How does a small protein grip a surface that is greasy in one place and charged in the next? Our target, an archaeal Toprim domain-containing protein, offers exposed leucines and phenylalanines alongside acidic and basic side chains, and a binder has to suit them all.

Here is the target: MKCFIALVKILNPSTFPLRIIIERDVNMNRKKNLSTMEERFFLAARAIKDSITRNLPINEGGSNCPILVEGINDVKCLRVLGFSGIIETVNRGWDRPRMIAYLYETYGSELAIDGLPRIILLMDWDRTGEILQKSFTNQLNSMDVKIDQNLRNILAKQLNFECKTVESIIGFSDSLLKALSQI

And here is our starting minibinder, with three helices and 65 residues: QPIPKDEETFRRLFRLFKKVGKKLLGDSPKDVDNPEFARGFAKLFYALTEEELERFEKRLEEFAQ

A model of the two together, with the target as the first chain:
Amino acid sequence: MKCFIALVKILNPSTFPLRIIIERDVNMNRKKNLSTMEERFFLAARAIKDSITRNLPINEGGSNCPILVEGINDVKCLRVLGFSGIIETVNRGWDRPRMIAYLYETYGSELAIDGLPRIILLMDWDRTGEILQKSFTNQLNSMDVKIDQNLRNILAKQLNFECKTVESIIGFSDSLLKALSQI
Amino acid sequence: QPIPKDEETFRRLFRLFKKVGKKLLGDSPKDVDNPEFARGFAKLFYALTEEELERFEKRLEEFAQ
Repeated sequence: MKCFIALVKILNPSTFPLRIIIERDVNMNRKKNLSTMEERFFLAARAIKDSITRNLPINEGGSNCPILVEGINDVKCLRVLGFSGIIETVNRGWDRPRMIAYLYETYGSELAIDGLPRIILLMDWDRTGEILQKSFTNQLNSMDVKIDQNLRNILAKQLNFECKTVESIIGFSDSLLKALSQI
Repeated sequence: QPIPKDEETFRRLFRLFKKVGKKLLGDSPKDVDNPEFARGFAKLFYALTEEELERFEKRLEEFAQ
């Protein structure tokens, strides 16, 4: 974060409010007794960190794996969590056949360079999101488009009591970011 | 011409921001190739208007030369 702040100061010292950009670095000593909640958040944070790496472009050490989410608020949440690669949205004004054709034409049917499925499919884990997840899985599998559901499965399992949607993860961002900084 | 706050713009500007950061701040690419740096940029990107992003991009291009 020190490098980021220095760069922003150099680029535009009078235009950007530094307070809104500076994150609090809480290097508090952890309590000796980890709760079950902390163990679940650690597992969620590990899955997020691994997926951040897979989402990175190849020339940045990643596998160029896009993440498919429902809408723009999910995108913003993932960006704030540290995802910087391609994020695709279902809610873009296209019908389903056009969306499936686009995904097939853009990403093909091969595995990612890391040997795992290329598209990370991450619909919400509420009732509507489950329907979307299953529907997109079925349609993409029928086109032989490789799908990674591991991130969603871990988030849904570990965060089910806290939230049911990707965008609502932001409400736990301090706890998740603390866990992410430990791994 | 204001630039849209879409995903192509996010990725393009972030890549440019990282290039300029490496050029201006020294020889350690790992200082800009980390998730905390990406989170900082995301907060900046969503805080700026399209017009401010246009000015930000022009500023980045000046330092990239």

Every structure and binding effect we discuss is computed, and none is measured.

## Variant 1: position 33

We begin with D to N at position 33, a binder loop residue near the target's like-charged E60. This is predicted to be an affinity-reducing change. No reliable bound arrangement emerges, so we cannot see why removing an apparent repulsion hurts.

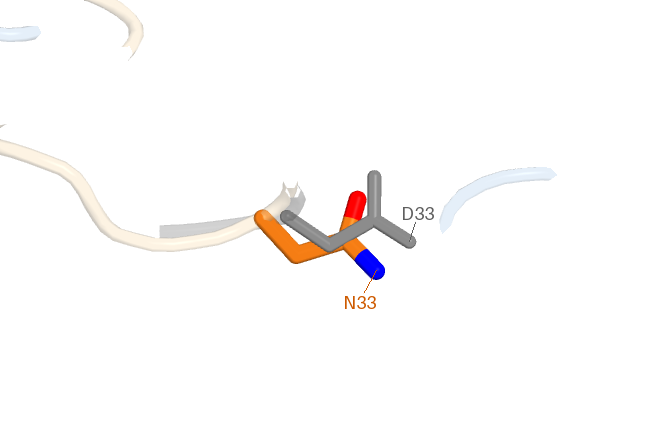
D to N at position 33 is overlaid on the earlier pose, old side chain gray and new orange, with no target residue (otherwise blue) near enough to draw. Throughout, dashed lines are the polar contacts of just the one model drawn; only those that persist from model to model count as bonds in the text.

## Variant 2: position 36

Next comes E to Y at position 36, where the second helix grazes the target's M1. With this change, predicted binding appears diminished. The binder's placement is uncertain; perhaps the ring is too bulky here.

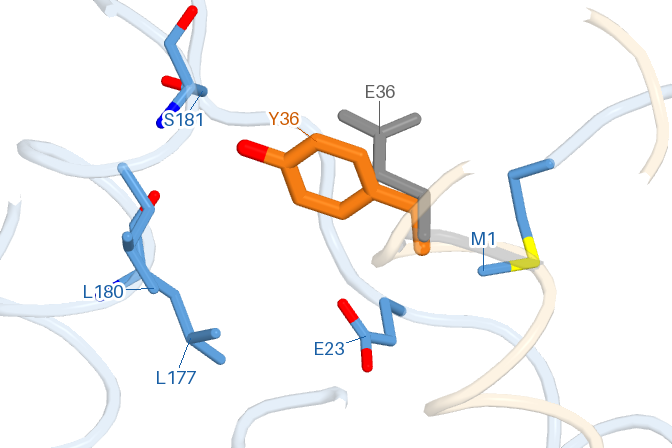
E to Y at position 36, overlaid near target M1, E23 and L177.

## Variant 3: positions 47 and 49

We pair A to S at position 47 with T to S at position 49. The alanine brushes target I20, while the threonine has no lasting partner. This binder is expected to stick worse than the running best. Without a dependable complex, we cannot blame either serine.

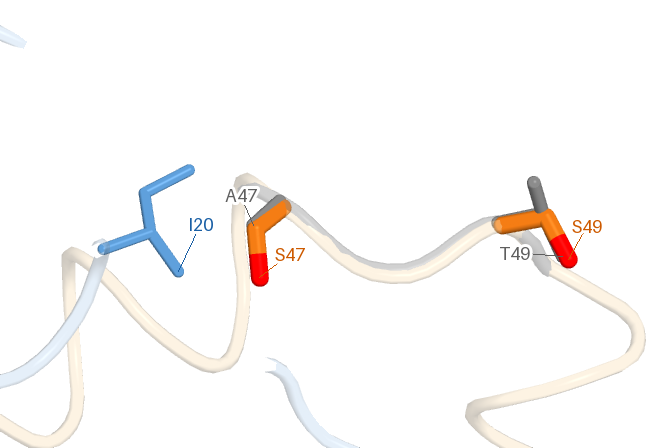
Serines at binder positions 47 and 49, overlaid near target I20.

## Variant 4: positions 31 and 38

Now take D to E at position 31 and A to R at position 38, which rest on target C3 and G82 respectively. The variant should bind less tightly than the running best. Its contacts are unresolved, though arginine may crowd the target's backbone.

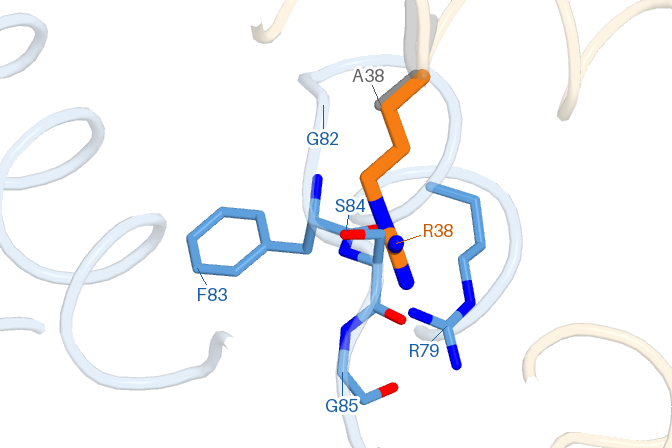
A to R at position 38, overlaid near target R79, G82 and S84.

## Variant 5: position 48

L to Y at position 48 alters a loop residue lying against target F16. The binding outlook is likely negative. No clear binding mode appears to explain it, and our starting design remains the running best.

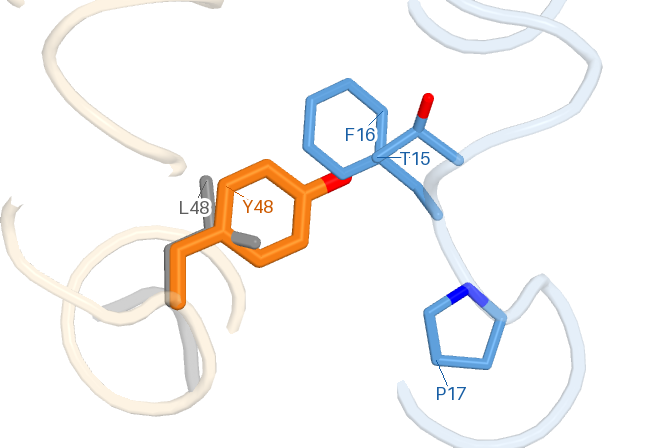
L to Y at position 48, overlaid near target T15, F16 and P17.

## Variant 6: positions 31 and 40

D to E at position 31 returns, with G to N at position 40. The aspartate touches target C3, and the glycine just reaches target F4. The pair is predicted to enhance affinity, and we carry both forward.

Binder E31 stays on C3, while N40 settles against target M1 and F4. Elsewhere, binder L48 gains target P17 and binder L44 loses target F16. Asparagine may fill space that glycine leaves empty, but neither change is tested alone.

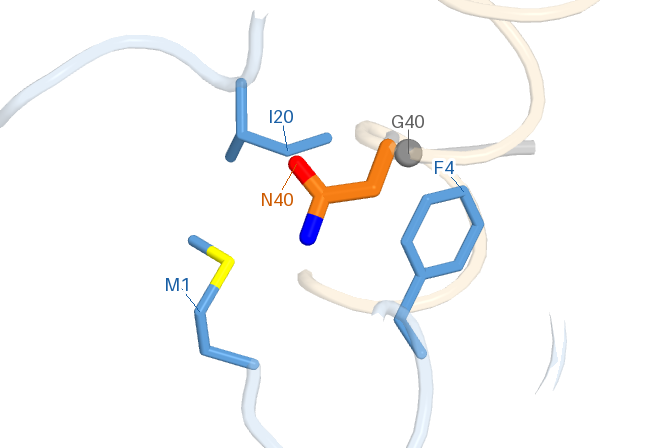
G to N at position 40, with target M1, F4 and I20.

## Variant 7: position 33

On this new background we repeat D to N at position 33, still near target E60. Modelled binding appears greatly diminished, with no trustworthy placement. Since asparagine loses on both backgrounds, the aspartate may help shape the binder's own loop.

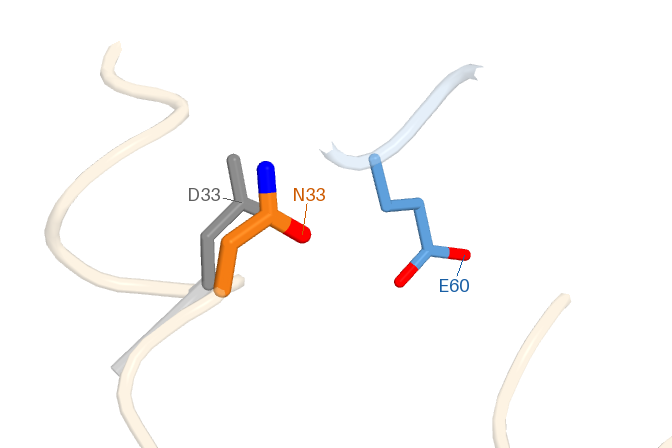
D to N at position 33, overlaid near target E60.

## Variant 8: positions 31 and 42

Here E to D at position 31 joins A to R at position 42. The old residues meet target C3 and R79 respectively. This binder is predicted to stick far worse than the running best, and its geometry is unclear. Arginine facing arginine could repel, though shortening residue 31 may also matter.

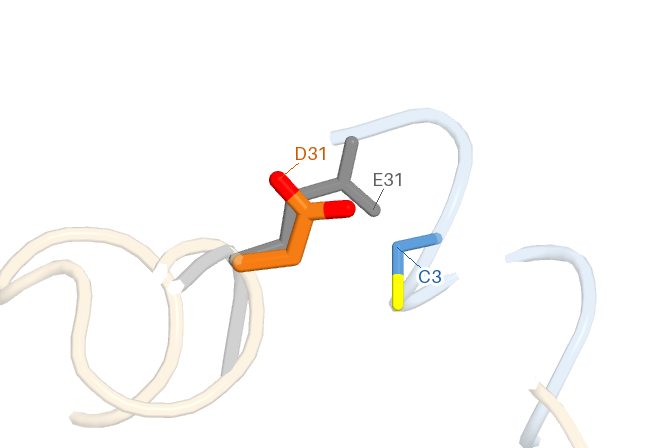
E to D at position 31, overlaid near target C3.

## Variant 9: position 52

In the third helix, E to L at position 52 replaces a glutamate that skims target T15 and F16. The variant should bind far less tightly than the running best. It finds no convincing fit, and such faint original contacts do not explain the loss.

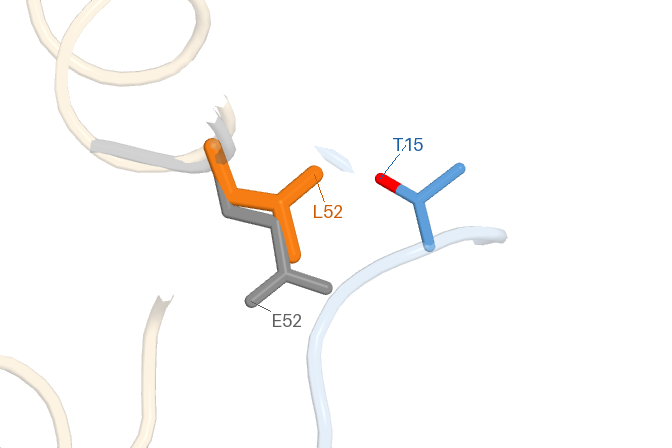
E to L at position 52, overlaid near target T15.

## Variant 10: positions 40 and 43

Consider N to A at position 40 with K to E at position 43. The asparagine lies on target M1 and F4; the lysine grazes target I21 and V80. The binding outlook is likely negative. We have no firm new contacts, but alanine may cover less surface, and glutamate may repel target E23, the lysine's partner in the starting design.

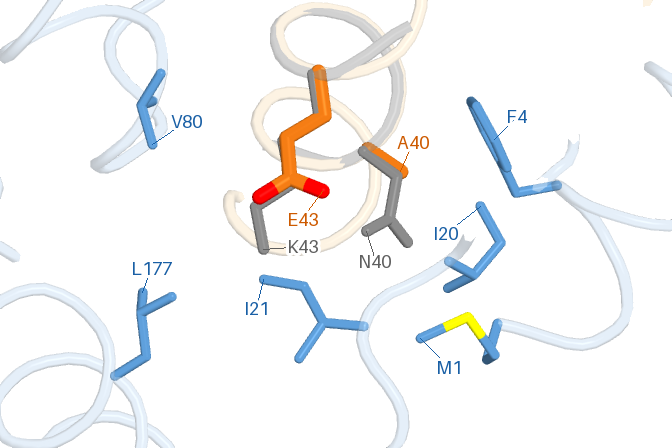
N to A at position 40 and K to E at position 43, overlaid near target M1, F4, I21 and V80.

## Variant 11: position 37

F to Y at position 37 adds a hydroxyl to a ring resting on target F4. This is computed to be a strongly affinity-reducing change. The complex is poorly defined; plausibly, burying a polar group in this greasy patch is costly.

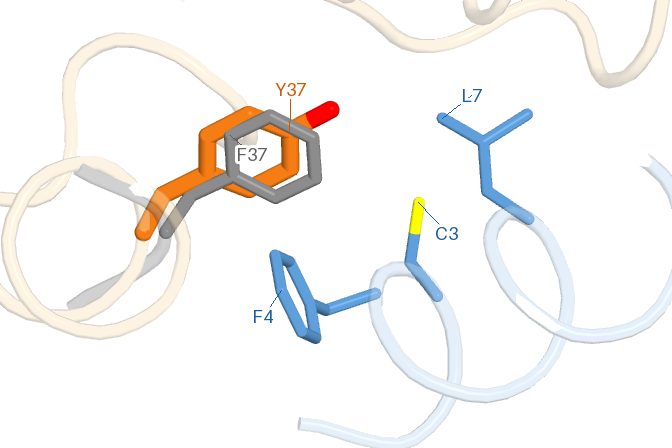
F to Y at position 37, overlaid near target C3, F4 and L7.

## Variant 12: positions 14 and 46

Now we combine F to L at position 14 and Y to Q at position 46. The phenylalanine contacts target S84, and the tyrosine lies along target K76 and R79. Predicted binding appears sharply diminished, without a settled arrangement. Either ring may supply a broad surface that its replacement lacks.

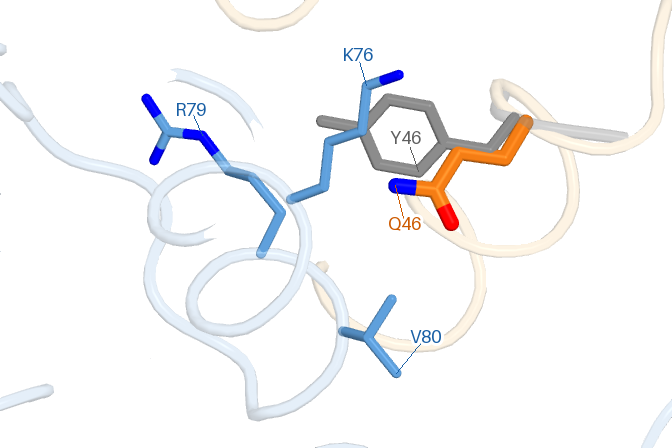
Y to Q at position 46, overlaid near target K76, R79 and V80.

## Variant 13: position 41

F to Q at position 41 replaces a ring in glancing contact with target F4. We expect this binder to stick worse than the running best. Its docking is doubtful, and the phenylalanine may matter mainly to the binder's own core.

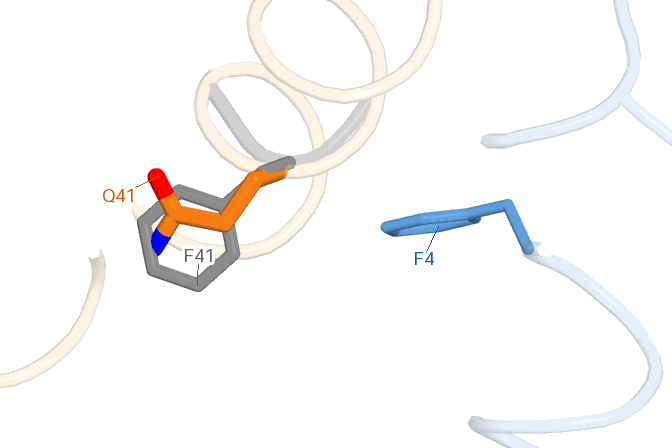
F to Q at position 41, with target F4.

## Variant 14: positions 7 and 39

Take E to Q at position 7 with R to I at position 39. The glutamate touches target V75 and forms a salt bridge with target R79; the arginine spans target V80, L81, G82 and L177. The variant should bind far less tightly than the running best. No credible complex results, and losing either the charge pair or arginine's reach could be responsible.

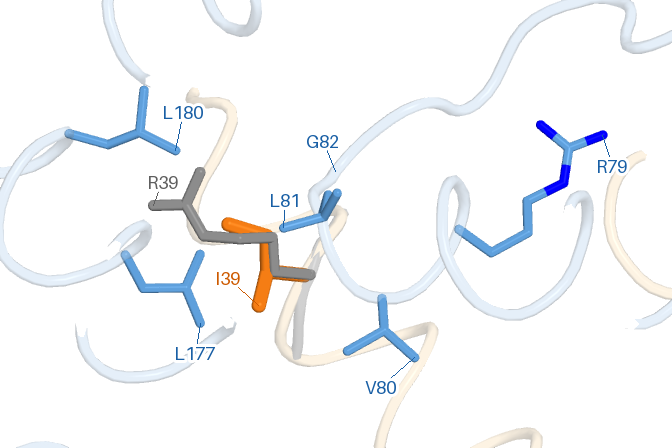
R to I at position 39, with target V80, L81, G82 and L177.

## Variant 15: position 31

E to Y at position 31 swaps the acid beside target C3 for a ring. The predicted binding outlook is strongly negative. We cannot place this binder reliably, but the loop may tolerate bulk or loss of charge poorly.

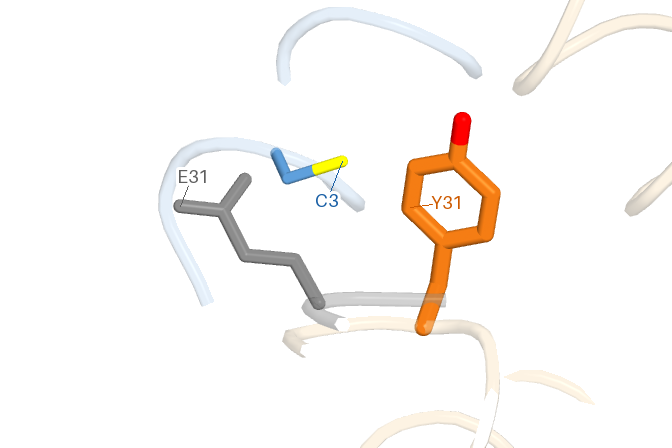
E to Y at position 31, overlaid near target C3.

## Variant 16: position 7

E to D at position 7 shortens the acid that meets target V75 and R79. This is predicted to be a strongly affinity-enhancing change, and we keep it.

Aspartate preserves both the V75 contact and the R79 salt bridge. Elsewhere, binder E31 gains a hydrogen bond to the backbone of target C3. Perhaps the shorter side chain holds the charge pair with less flexibility and lets the binder seat better.

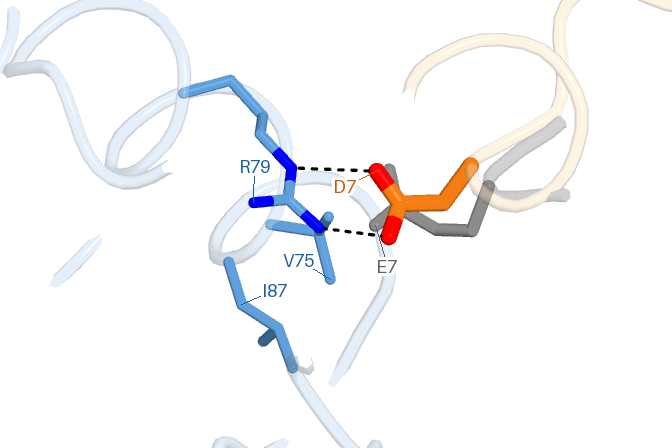
E to D at position 7, with target V75, R79 and I87.

## Variant 17: positions 47 and 54

A to S at position 47 returns, alongside E to T at position 54. The alanine now sits against target I20, and the glutamate has no persistent target contact. Computed binding appears enhanced, so both join the running best. Neither new residue steadily touches the target, so the contacts explain neither the gain nor which change earns it.

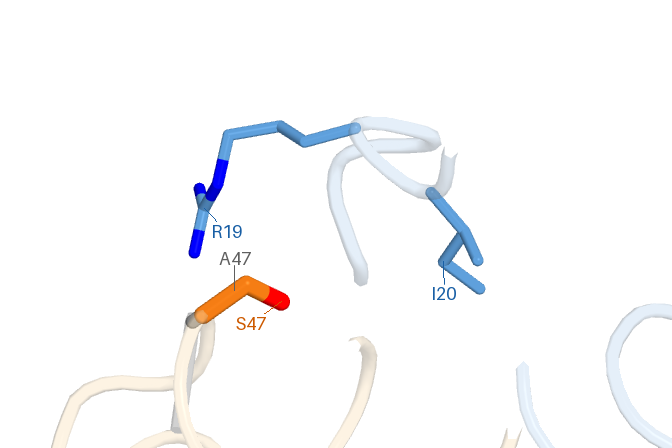
A to S at position 47, with target R19 and I20.

## Variant 18: positions 31 and 36

We pair E to L at position 31 with E to H at position 36. Binder E31 touches target M1 and C3, hydrogen bonding to the latter's backbone. Binder E36 touches M1 too, near the target's like-charged D25. This binder is predicted to stick far worse than the running best.

Leucine keeps only the C3 contact, without the hydrogen bond, and histidine shifts to target S181. Loosening the hold on the target's N-terminus probably outweighs any relief from repulsion.

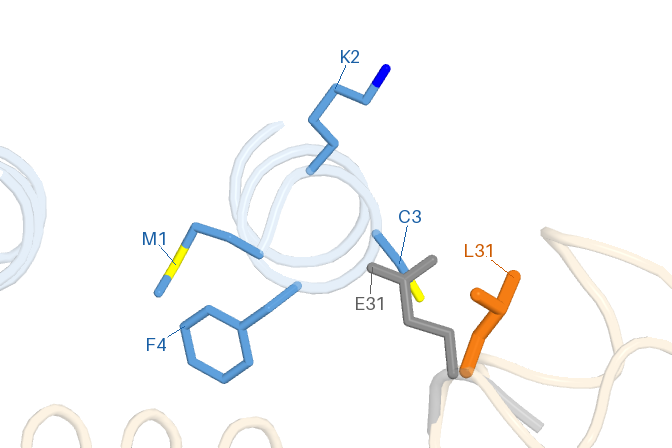
E to L at position 31, with target M1, K2, C3 and F4.

## What this target asks for

The overall best is variant 17, predicted to bind far better than the start. It carries E to D at position 7, D to E at position 31, G to N at position 40, A to S at position 47 and E to T at position 54.

Its sequence is: QPIPKDDETFRRLFRLFKKVGKKLLGDSPKEVDNPEFARNFAKLFYSLTEEELTRFEKRLEEFAQ

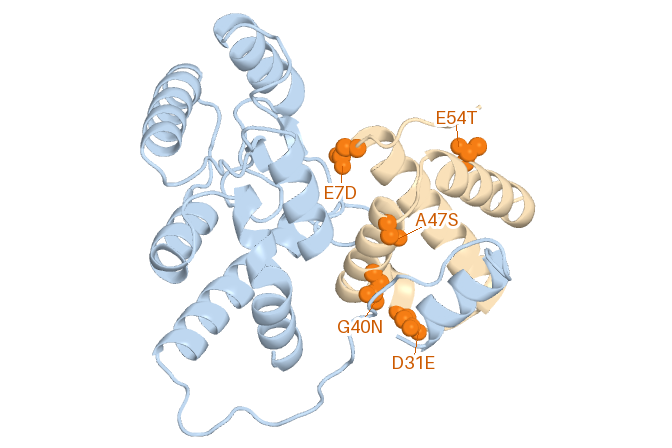
The final complex, with the target pale blue, the binder pale orange and side chains changed from the start as orange spheres.

The predictions favor a nonpolar face over the target's F4, L7, I10 and L11, supplied by binder residues including F17, L25, F37, F56 and F63. Around target R79, they favor a short acid at binder position 7, our clearest single lesson. The best design also keeps small alanines at 38 and 42, a long arginine at 39 and rings at 14 and 46, although these are tested only in paired changes.

At the target's N-terminus, the predictions favor glutamate at binder position 31, able to reach the backbone, together with asparagine at 40. They argue against tyrosine at 31, 36, 37 or 48, glutamine at 41, and trading the acids at 33 and 52 for asparagine and leucine, even though those acids seem to offer the target little.